Researcher: The binder covers a patch of helices and neighbouring loops, hydrophobic with several acidic residues, on a DksA C4-type domain-containing protein from Patescibacteria bacterium.

The target sequence is: MPEIIVDLPPSFKAPEVDAVLDKIFGRSRTKSIKDATCIKCEDTDLSFKDELSVIEYSISGLCQTCQDDLFGDE

The starting nanobody is: DVQLVESGGGLVNPGGSLRLSCAASGRTVSKYLMGWFRQAPGKEREFVVAILSDGITIDAVSLEGRFTISRDNAKNTVYLQINSLRPEDTAVYYCASLRGLIAIFLKNLDAVDYWGQGTLVTVSS

Backbone model:
Amino acid sequence: MPEIIVDLPPSFKAPEVDAVLDKIFGRSRTKSIKDATCIKCEDTDLSFKDELSVIEYSISGLCQTCQDDLFGDE
Amino acid sequence: DVQLVESGGGLVNPGGSLRLSCAASGRTVSKYLMGWFRQAPGKEREFVVAILSDGITIDAVSLEGRFTISRDNAKNTVYLQINSLRPEDTAVYYCASLRGLIAIFLKNLDAVDYWGQGTLVTVSS
Repeated sequence: MPEIIVDLPPSFKAPEVDAVLDKIFGRSRTKSIKDATCIKCEDTDLSFKDELSVIEYSISGLCQTCQDDLFGDE
Repeated sequence: DVQLVESGGGLVNPGGSLRLSCAASGRTVSKYLMGWFRQAPGKEREFVVAILSDGITIDAVSLEGRFTISRDNAKNTVYLQINSLRPEDTAVYYCASLRGLIAIFLKNLDAVDYWGQGTLVTVSS
């Protein structure tokens, strides 16, 4: 139930996070976030259900659907 | 409601191994981000290892691969295998169901949905 489309956070540089996530998903975390795409499914329609999900995207590059799939949802 | 119950802690000799168990109810461990944290005396709770719903694992680099997470989906249980135990591994070990990777990479423990009560591992010298 995404109600909010928020401005995307500034690009976040974390080389240690990049090393882990780039390997896991086979794509650049920083480029995916810069291009406003999902690191896993490449979806460009980024809508998030809450502020924590937006912050999560700024770290992982995962859209809401992929966050729900990989982290679990009710 | 969700409950996470750790077991398997105890006293072990340096260089030994131990397997901790986390029996979960209220959440299917194969469908959620599950992980292990630890808290040594006088220190902050720190990330150890996690497993994503698809089976991919993330471990703390500083632990040099000595900690392995696995799960038995039929028993709805998550395991932590600890090898080559050192005295500095003495800590209370907590099973957790994490909201996301914020809990790991930004150390924001408010992003942990549920904690177990912990199981103590003591490594003697």

Modeller: Every structure and outcome here is predicted, not measured. Numbering runs sequentially along each chain, without an antibody scheme. Each trial mutates the best binder so far, called the baseline.

Researcher: The first trial is Tyr32→Asn/Asp54→Met/Ile102→Asn, in binding loops CDR1, CDR2 and CDR3 respectively. Tyr32 touches target Gly72 and Glu74, Asp54 target Leu70, and Ile102 target Ile55 and Glu56. Is binding preserved, improved or reduced?

Modeller: Predicted binding is reduced. Both asparagines form hydrogen bonds and Met54 retains the Leu70 contact, but packing against target Gly72 and Ile55 disappears, which may outweigh the polar gains.

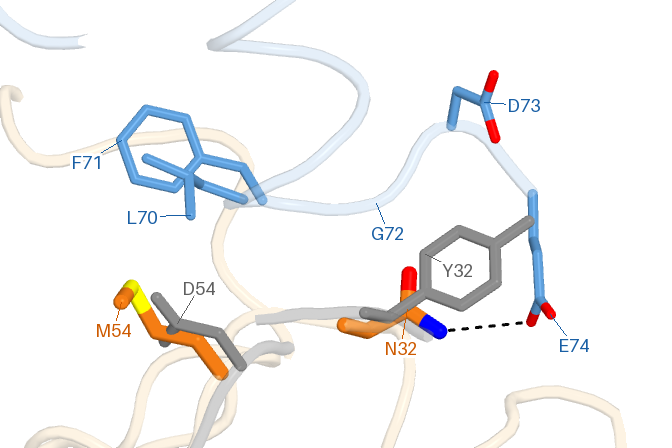
Tyr32→Asn/Asp54→Met is shown beside target Leu70 through Glu74, with old side chains gray, new ones orange and target residues blue. Dashes in these pictures mark polar contacts in a single prediction; the text goes by what most predictions agree on, which may be fewer bonds.

Researcher: In Leu33→Ala/Ser53→Gly/Ile102→Leu, CDR1's Leu33 starts against target Phe71, CDR2's Ser53 bonds to target Asp69 and Leu70, and Ile102 meets target Ile55 and Glu56. Does this hurt or help?

Modeller: It hurts predicted binding. Leu102 keeps the same partners, but Ala33 loses a backbone hydrogen bond and Gly53 retains only its backbone bond. Trimming those side chains probably loosens the fit.

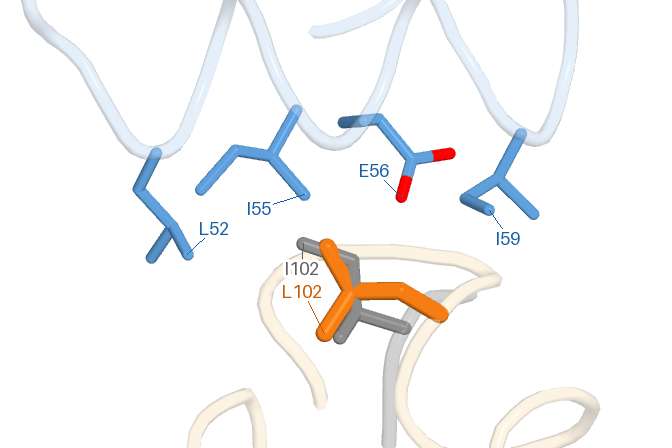
Ile102→Leu is shown with target Ile55, Glu56 and Ile59.

Researcher: What does Ser53→Ala/Phe105→Tyr/Leu106→Arg do to the strength of the complex? Binder Ser53 bonds to target Asp69 and Leu70. In CDR3, Phe105 covers target Val17, Val20, Leu21 and Ile59, and Leu106 shares that isoleucine.

Modeller: It strengthens the modelled complex, and this becomes the baseline. Ala53 still holds target Leu70, Tyr105 touches target Val17 and Ile59, and Arg106 also reaches the latter. Binder Ile58 gains target Val20, but several contacts vanish, leaving no clear explanation.

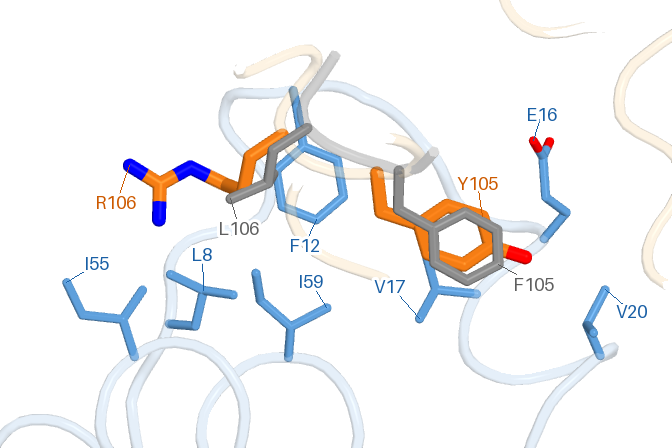
Phe105→Tyr/Leu106→Arg is shown with target Phe12, Val17 and Ile59.

Researcher: Is Tyr32→Pro/Gly100→His/Tyr105→Gly likely to make the binder stickier? Tyr32 lies along target Gly72 to Glu74, CDR3's Gly100 grazes target Glu56 and Phe71, and Tyr105 meets target Val17 and Ile59.

Modeller: No, it is predicted to be far less sticky, with no reliable bound arrangement. Removing the aromatic rings or crowding position 100 could be responsible.

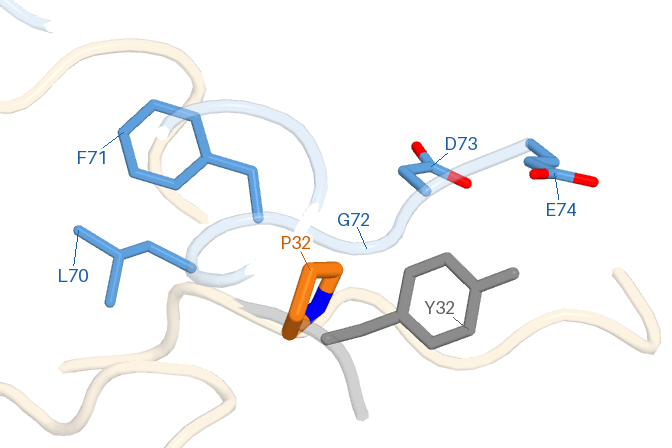
Tyr32→Pro is shown beside target Leu70 through Glu74.

Researcher: Leu33→Glu/Tyr105→Arg replaces residues lying against target Phe71 and against target Val17 and Ile59, respectively. What is the impact on binding strength?

Modeller: Computed strength decreases sharply, and the binder cannot be placed with confidence. Both mutations bring charge to hydrophobic surface, where shedding water is probably too costly.

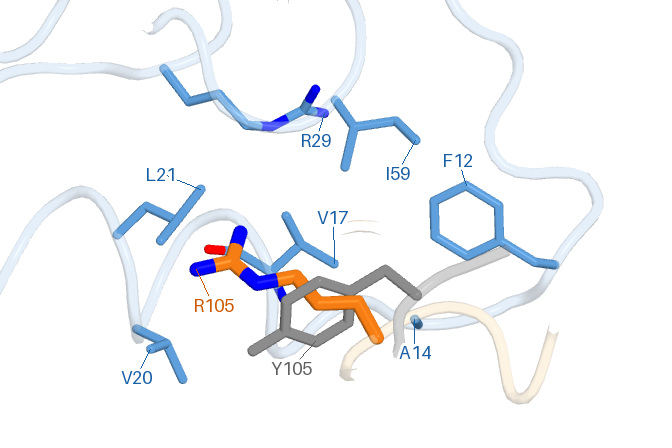
Tyr105→Arg, laid onto the baseline's pose, is shown near target Val17, Val20 and Ile59.

Researcher: Is binding preserved, improved or reduced following Lys31→Met/Tyr32→Leu/Leu101→Met? CDR1's Lys31 brushes target Phe71 and Gly72, Tyr32 follows the target's tail, and CDR3's Leu101 nestles among target Leu21, Ser60 and Phe71.

Modeller: Greatly reduced, in the prediction. The methionines keep their predecessors' partners, while Leu32 only skims target Leu70 and Phe71. Losing the tyrosine's hold on the tail may contribute, as may methionine's flexibility at 101.

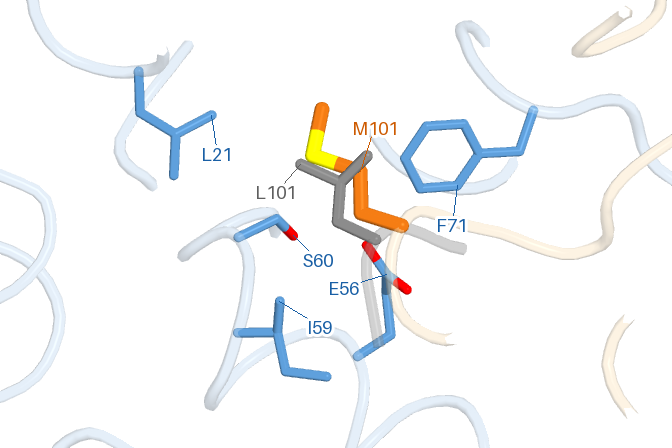
Leu101→Met is shown among target Leu21, Ser60 and Phe71.

Researcher: Does Ala53→Gly/Tyr105→Phe/Arg106→Leu hurt or help? Ala53 rests on target Leu70, Tyr105 on target Val17 and Ile59, and Arg106 on that same isoleucine.

Modeller: It is predicted to hurt. Phe105 and Leu106 keep those contacts, but Gly53 has only its backbone bond. Both trials with glycine here fare worse, suggesting that a small side chain is useful, though neither isolates it.

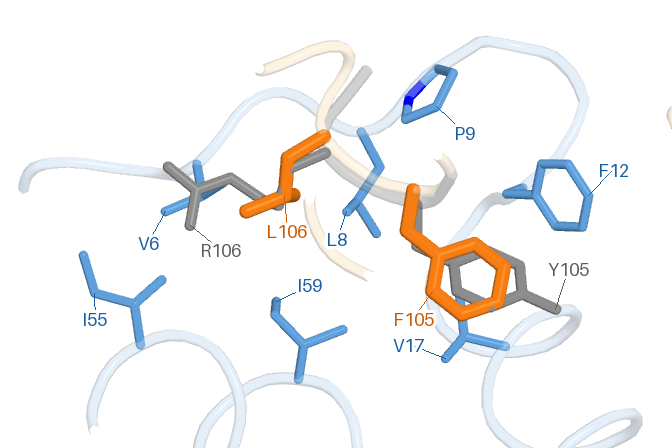
Tyr105→Phe/Arg106→Leu is shown with target Phe12, Val17 and Ile59.

Researcher: What does Leu52→Trp/Ile102→Leu do to the complex? The binder's Leu52, in CDR2, touches target Leu70. Ile102 now meets target Ile59 and bonds through its backbone to target Glu56.

Modeller: It strengthens the predicted complex and becomes the baseline. Trp52 spans target Leu21, Ile24, Phe25, Leu70 and Phe71, while Leu102 lies against target Ile55 and Glu56. The broad indole plausibly fills a hydrophobic hollow, although the mutations are not tested separately.

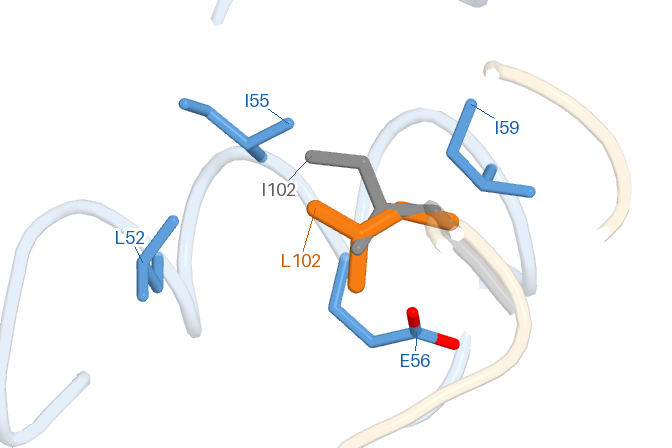
Ile102→Leu is shown beside target Leu52, Ile55 and Glu56.

Researcher: Is Trp52→Thr/Arg106→Gly likely to make it stickier? Trp52 covers that hydrophobic cluster, and Arg106 leans on target Phe12 and Ile59.

Modeller: No, less sticky is the expectation. Thr52 reaches only target Leu70, and Gly106 scarcely meets target Ile59. Less buried hydrophobic surface is the likely cost.

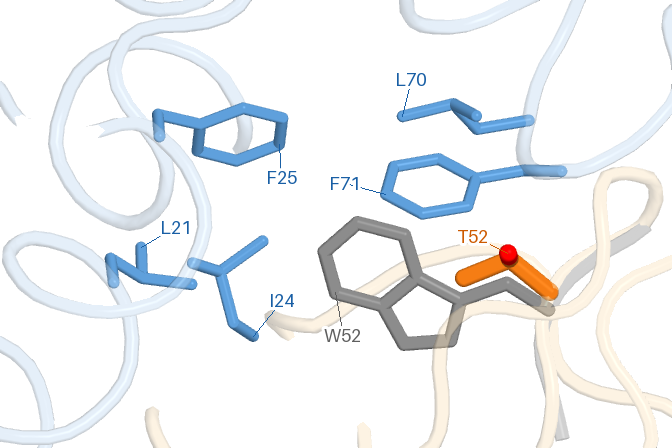
Trp52→Thr is shown with target Leu21, Ile24, Phe25, Leu70 and Phe71.

Researcher: What is the impact of Tyr32→Lys/Leu102→Arg? Tyr32 now touches target Gly72, and Leu102 target Ile55 and Glu56.

Modeller: Predicted binding strength decreases greatly. Lys32 keeps its contact and Arg102 forms a salt bridge with target Glu56, but packing on target Ile55 goes, and Tyr105 loses target Ile59. The charge pair may not repay that disruption.

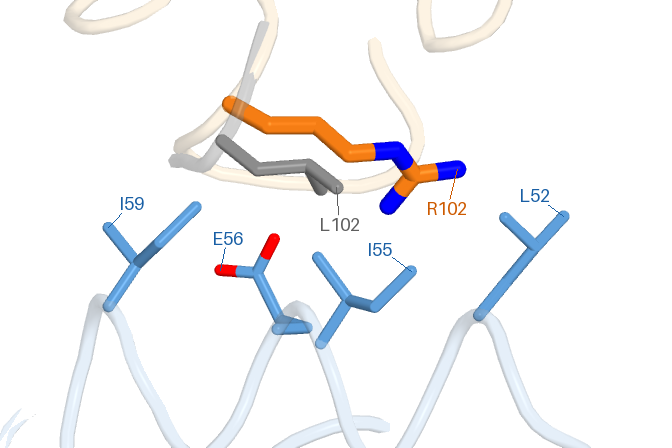
Leu102→Arg is shown near target Ile55, Glu56 and Ile59.

Researcher: CDR3's Arg99 forms a salt bridge with target Asp50, touches target Leu52 and bonds to target Ser53, while Gly100 skims target Glu56 and Phe71. Is binding preserved, improved or reduced following Arg99→Met/Gly100→Lys?

Modeller: Modelled binding is severely reduced, and no dependable pose emerges. Methionine cannot replace the salt bridge, and lysine may not fit where glycine sits.

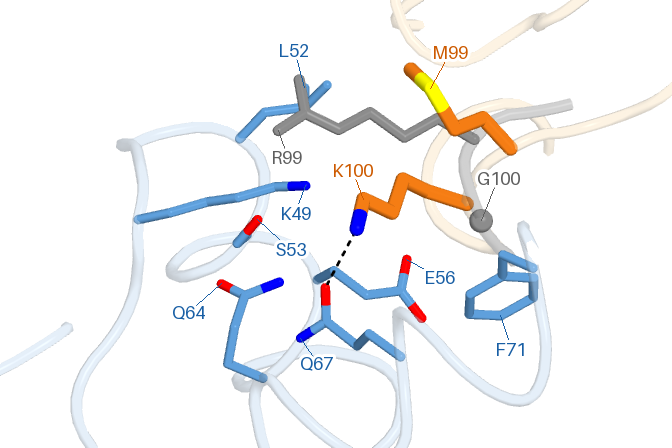
Arg99→Met/Gly100→Lys is shown with target Leu52, Ser53, Glu56 and Phe71.

Researcher: Does Arg106→Leu/Asn108→Met hurt or help? Arg106 contacts target Phe12 and Ile59, whereas CDR3's Asn108 has no lasting partner.

Modeller: Neither, by prediction, so the baseline stays. Leu106 keeps both contacts, and Met108 just brushes target Leu52. Position 106 seems to contribute through its carbon chain more than its charge.

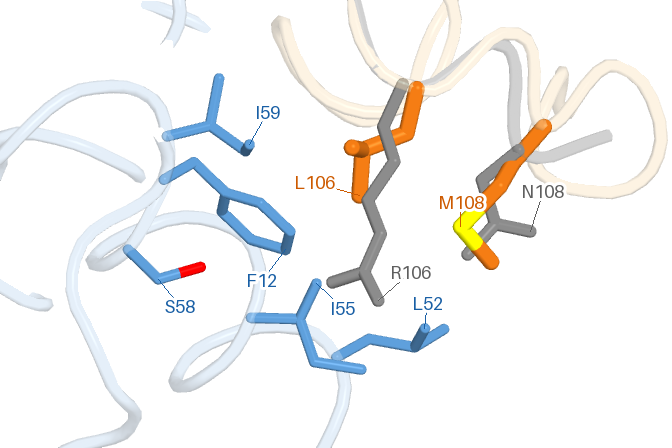
Arg106→Leu/Asn108→Met is shown with target Phe12, Leu52 and Ile59.

Researcher: What does Lys31→Ala/Leu101→Phe do to the complex? Lys31 grazes target Phe71 and Gly72, and Leu101 sits among target Leu21, Ser60 and Phe71.

Modeller: It markedly weakens the computed complex. Ala31 stays peripheral and Phe101 keeps the same partners, but Leu33 loses its backbone bond to target Phe71, and Trp52 loses target Leu21 and Phe25. The bulkier ring may displace its neighbours.

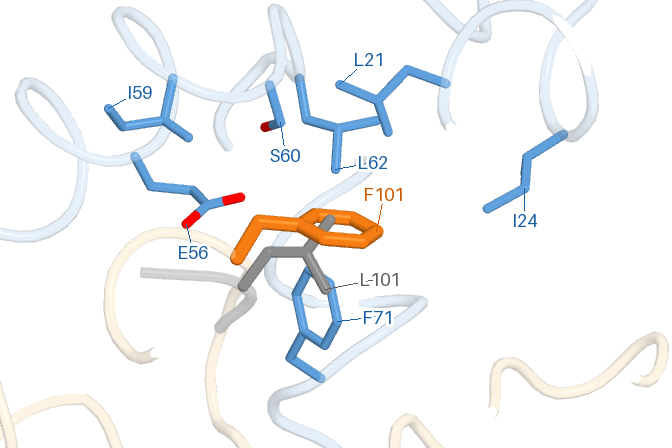
Leu101→Phe is shown among target Leu21, Ser60 and Phe71.

Researcher: Is Leu102→Ala/Leu109→Pro likely to make the binder stickier? Leu102 meets target Ile55 and Glu56, and CDR3's Leu109 makes no consistent contact.

Modeller: Yes, it is predicted to be stickier, and becomes the baseline. Ala102 retains only the backbone bond to target Glu56, Pro109 stays off the interface, and binder Asp110 gains target Leu52. Proline might steady the loop, but the contacts leave the cause unsettled.

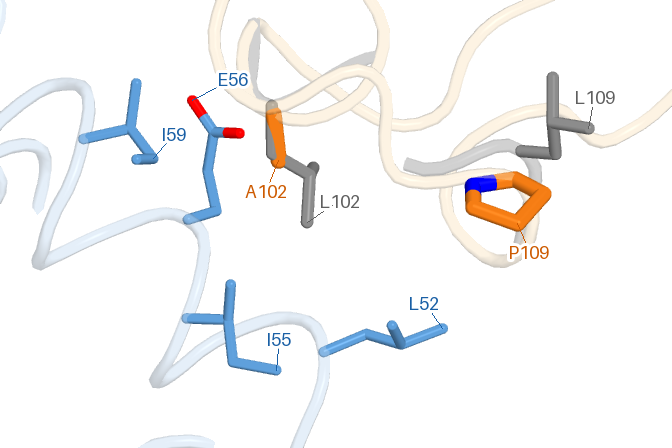
Leu102→Ala/Leu109→Pro is shown with target Leu52, Ile55 and Glu56.

Researcher: What is the impact of Gly100→Glu/Ala102→Gly? Gly100 lies lightly against target Glu56 and Phe71, and Ala102's backbone bonds to that glutamate.

Modeller: Expected binding strength decreases steeply, with no trustworthy pose. Every replacement of Gly100 ends this way, whatever its charge, suggesting a lack of room or a need for glycine's backbone freedom. Each comes with other mutations, however.

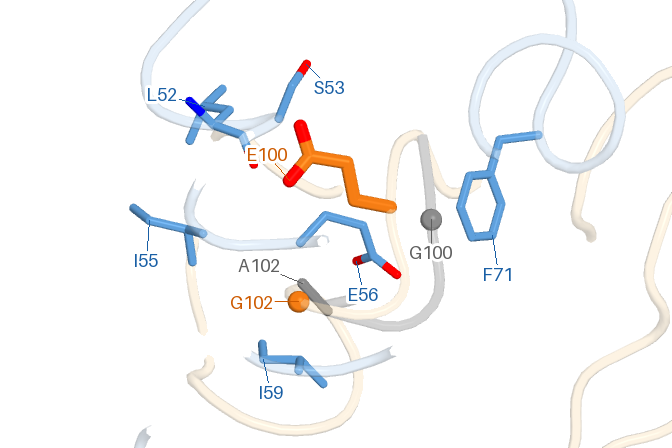
Gly100→Glu/Ala102→Gly is shown near target Glu56 and Phe71.

Researcher: Is binding preserved, improved or reduced following Leu98→Phe/Asp110→Thr? Within CDR3, Leu98 skims target Phe71 and Asp110 rests against target Leu52.

Modeller: Reduced, as modelled. Phe98 gains no firmer contact, Thr110 only grazes target Leu52, and framework Val61 loses target Glu16. These small losses may reflect a shifted loop.

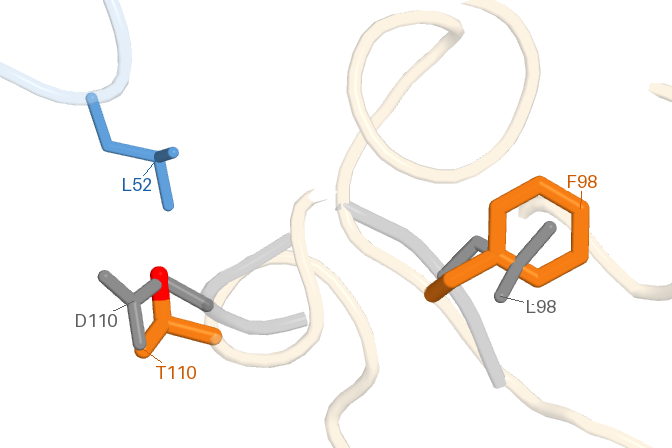
Leu98→Phe/Asp110→Thr is shown with target Leu52.

Researcher: What does Ile56→Met/Arg99→Thr do to the complex? CDR2's Ile56 touches target Ile24, and Arg99 engages target Asp50 and Leu52.

Modeller: It greatly weakens the predicted complex. Met56 keeps target Ile24, though Trp52 loses it, and Thr99 forms no salt bridge. Both trials removing Arg99 suggest that pairing is valuable, despite the nearby positive charge of target Lys49.

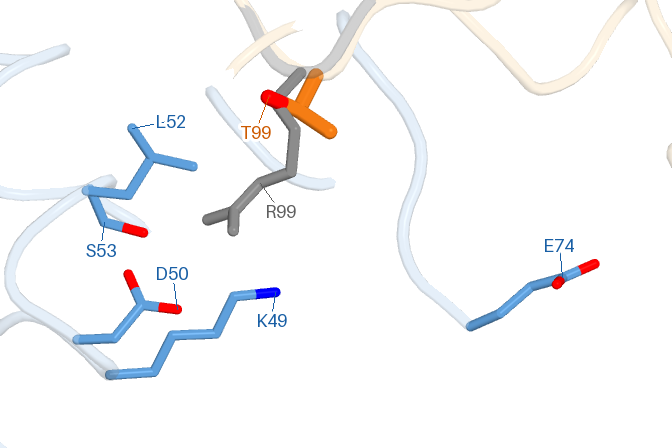
Arg99→Thr is shown with target Lys49, Asp50 and Leu52.

Researcher: Is Asp54→Ser/Ala102→Arg likely to make it stickier? Asp54 touches target Leu70, and Ala102 bonds to target Glu56.

Modeller: No, far less sticky by prediction. Arg102 again pairs with target Glu56, but Ser54 disengages, Leu33 loses its backbone bond, and Trp52 loses target Phe25 and Leu70. Accommodating arginine may disturb the wider interface.

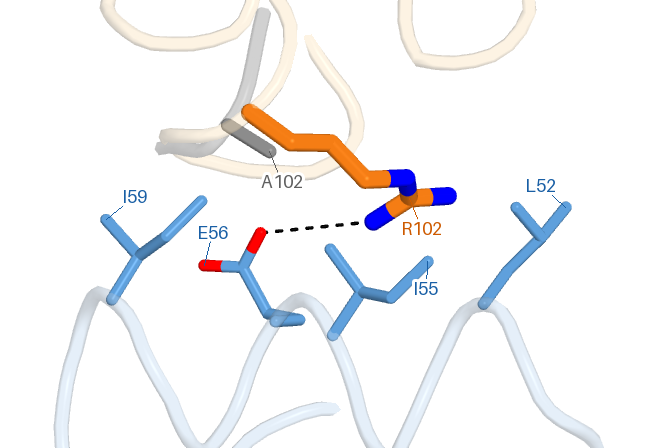
Ala102→Arg is shown beside target Ile55, Glu56 and Ile59.

Researcher: What is the impact of Leu101→Val/Tyr105→Phe? Leu101 contacts target Leu21, Ser60 and Phe71, and Tyr105 target Glu16, Val17 and Ile59.

Modeller: Computed binding strength decreases greatly. Val101 no longer reaches target Leu21, and Phe105 trades target Glu16 for Val20. Valine is probably too short, though the missing tyrosine hydroxyl could also matter.

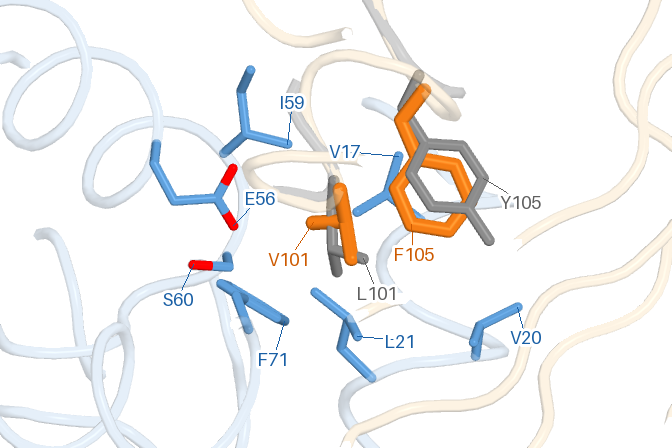
Leu101→Val/Tyr105→Phe is shown with target Val17, Val20, Leu21 and Phe71.

Researcher: Which design is best overall?

Modeller: The one carrying Leu52→Trp/Ser53→Ala/Ile102→Ala/Phe105→Tyr/Leu106→Arg/Leu109→Pro. It is predicted to bind far better than the start, with a confidently modelled interface.

Its sequence is: DVQLVESGGGLVNPGGSLRLSCAASGRTVSKYLMGWFRQAPGKEREFVVAIWADGITIDAVSLEGRFTISRDNAKNTVYLQINSLRPEDTAVYYCASLRGLAAIYRKNPDAVDYWGQGTLVTVSS

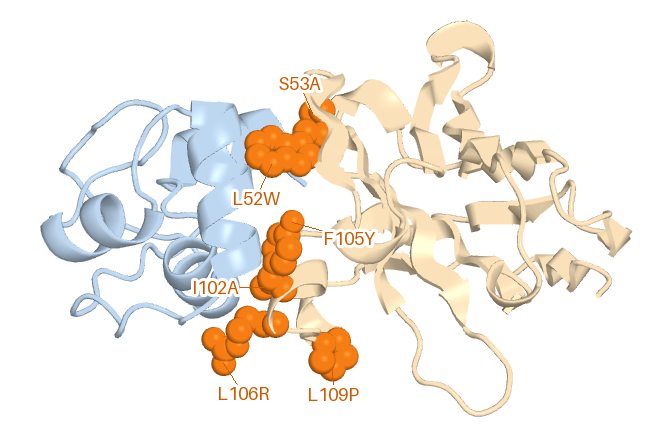
The whole final complex is shown with the target pale blue, the binder pale orange and side chains that differ from the start as orange spheres.

Researcher: What does this target want from a binder?

Modeller: The predictions favor a closely fitted hydrophobic centre, with tryptophan at binder position 52 and leucine at 101 against target Leu21 and Phe71. Around it they favor tyrosines at 32 and 105, leucine at 33, alanine at 53, a side chain at 106 long enough to reach target Ile59, and Arg99 paired with target Asp50. Backbone hydrogen bonds to target Glu56, Leu70 and Phe71 complete the interface, and alanine suffices at 102 alongside Pro109.

Since the mutations come in groups, individual preferences remain inferences. The predictions argue against replacing Gly100, reshaping Leu101, putting glycine at 53 or arginine at 102, and introducing charge at 33 and 105. A new salt bridge appears to be a poor trade for established packing.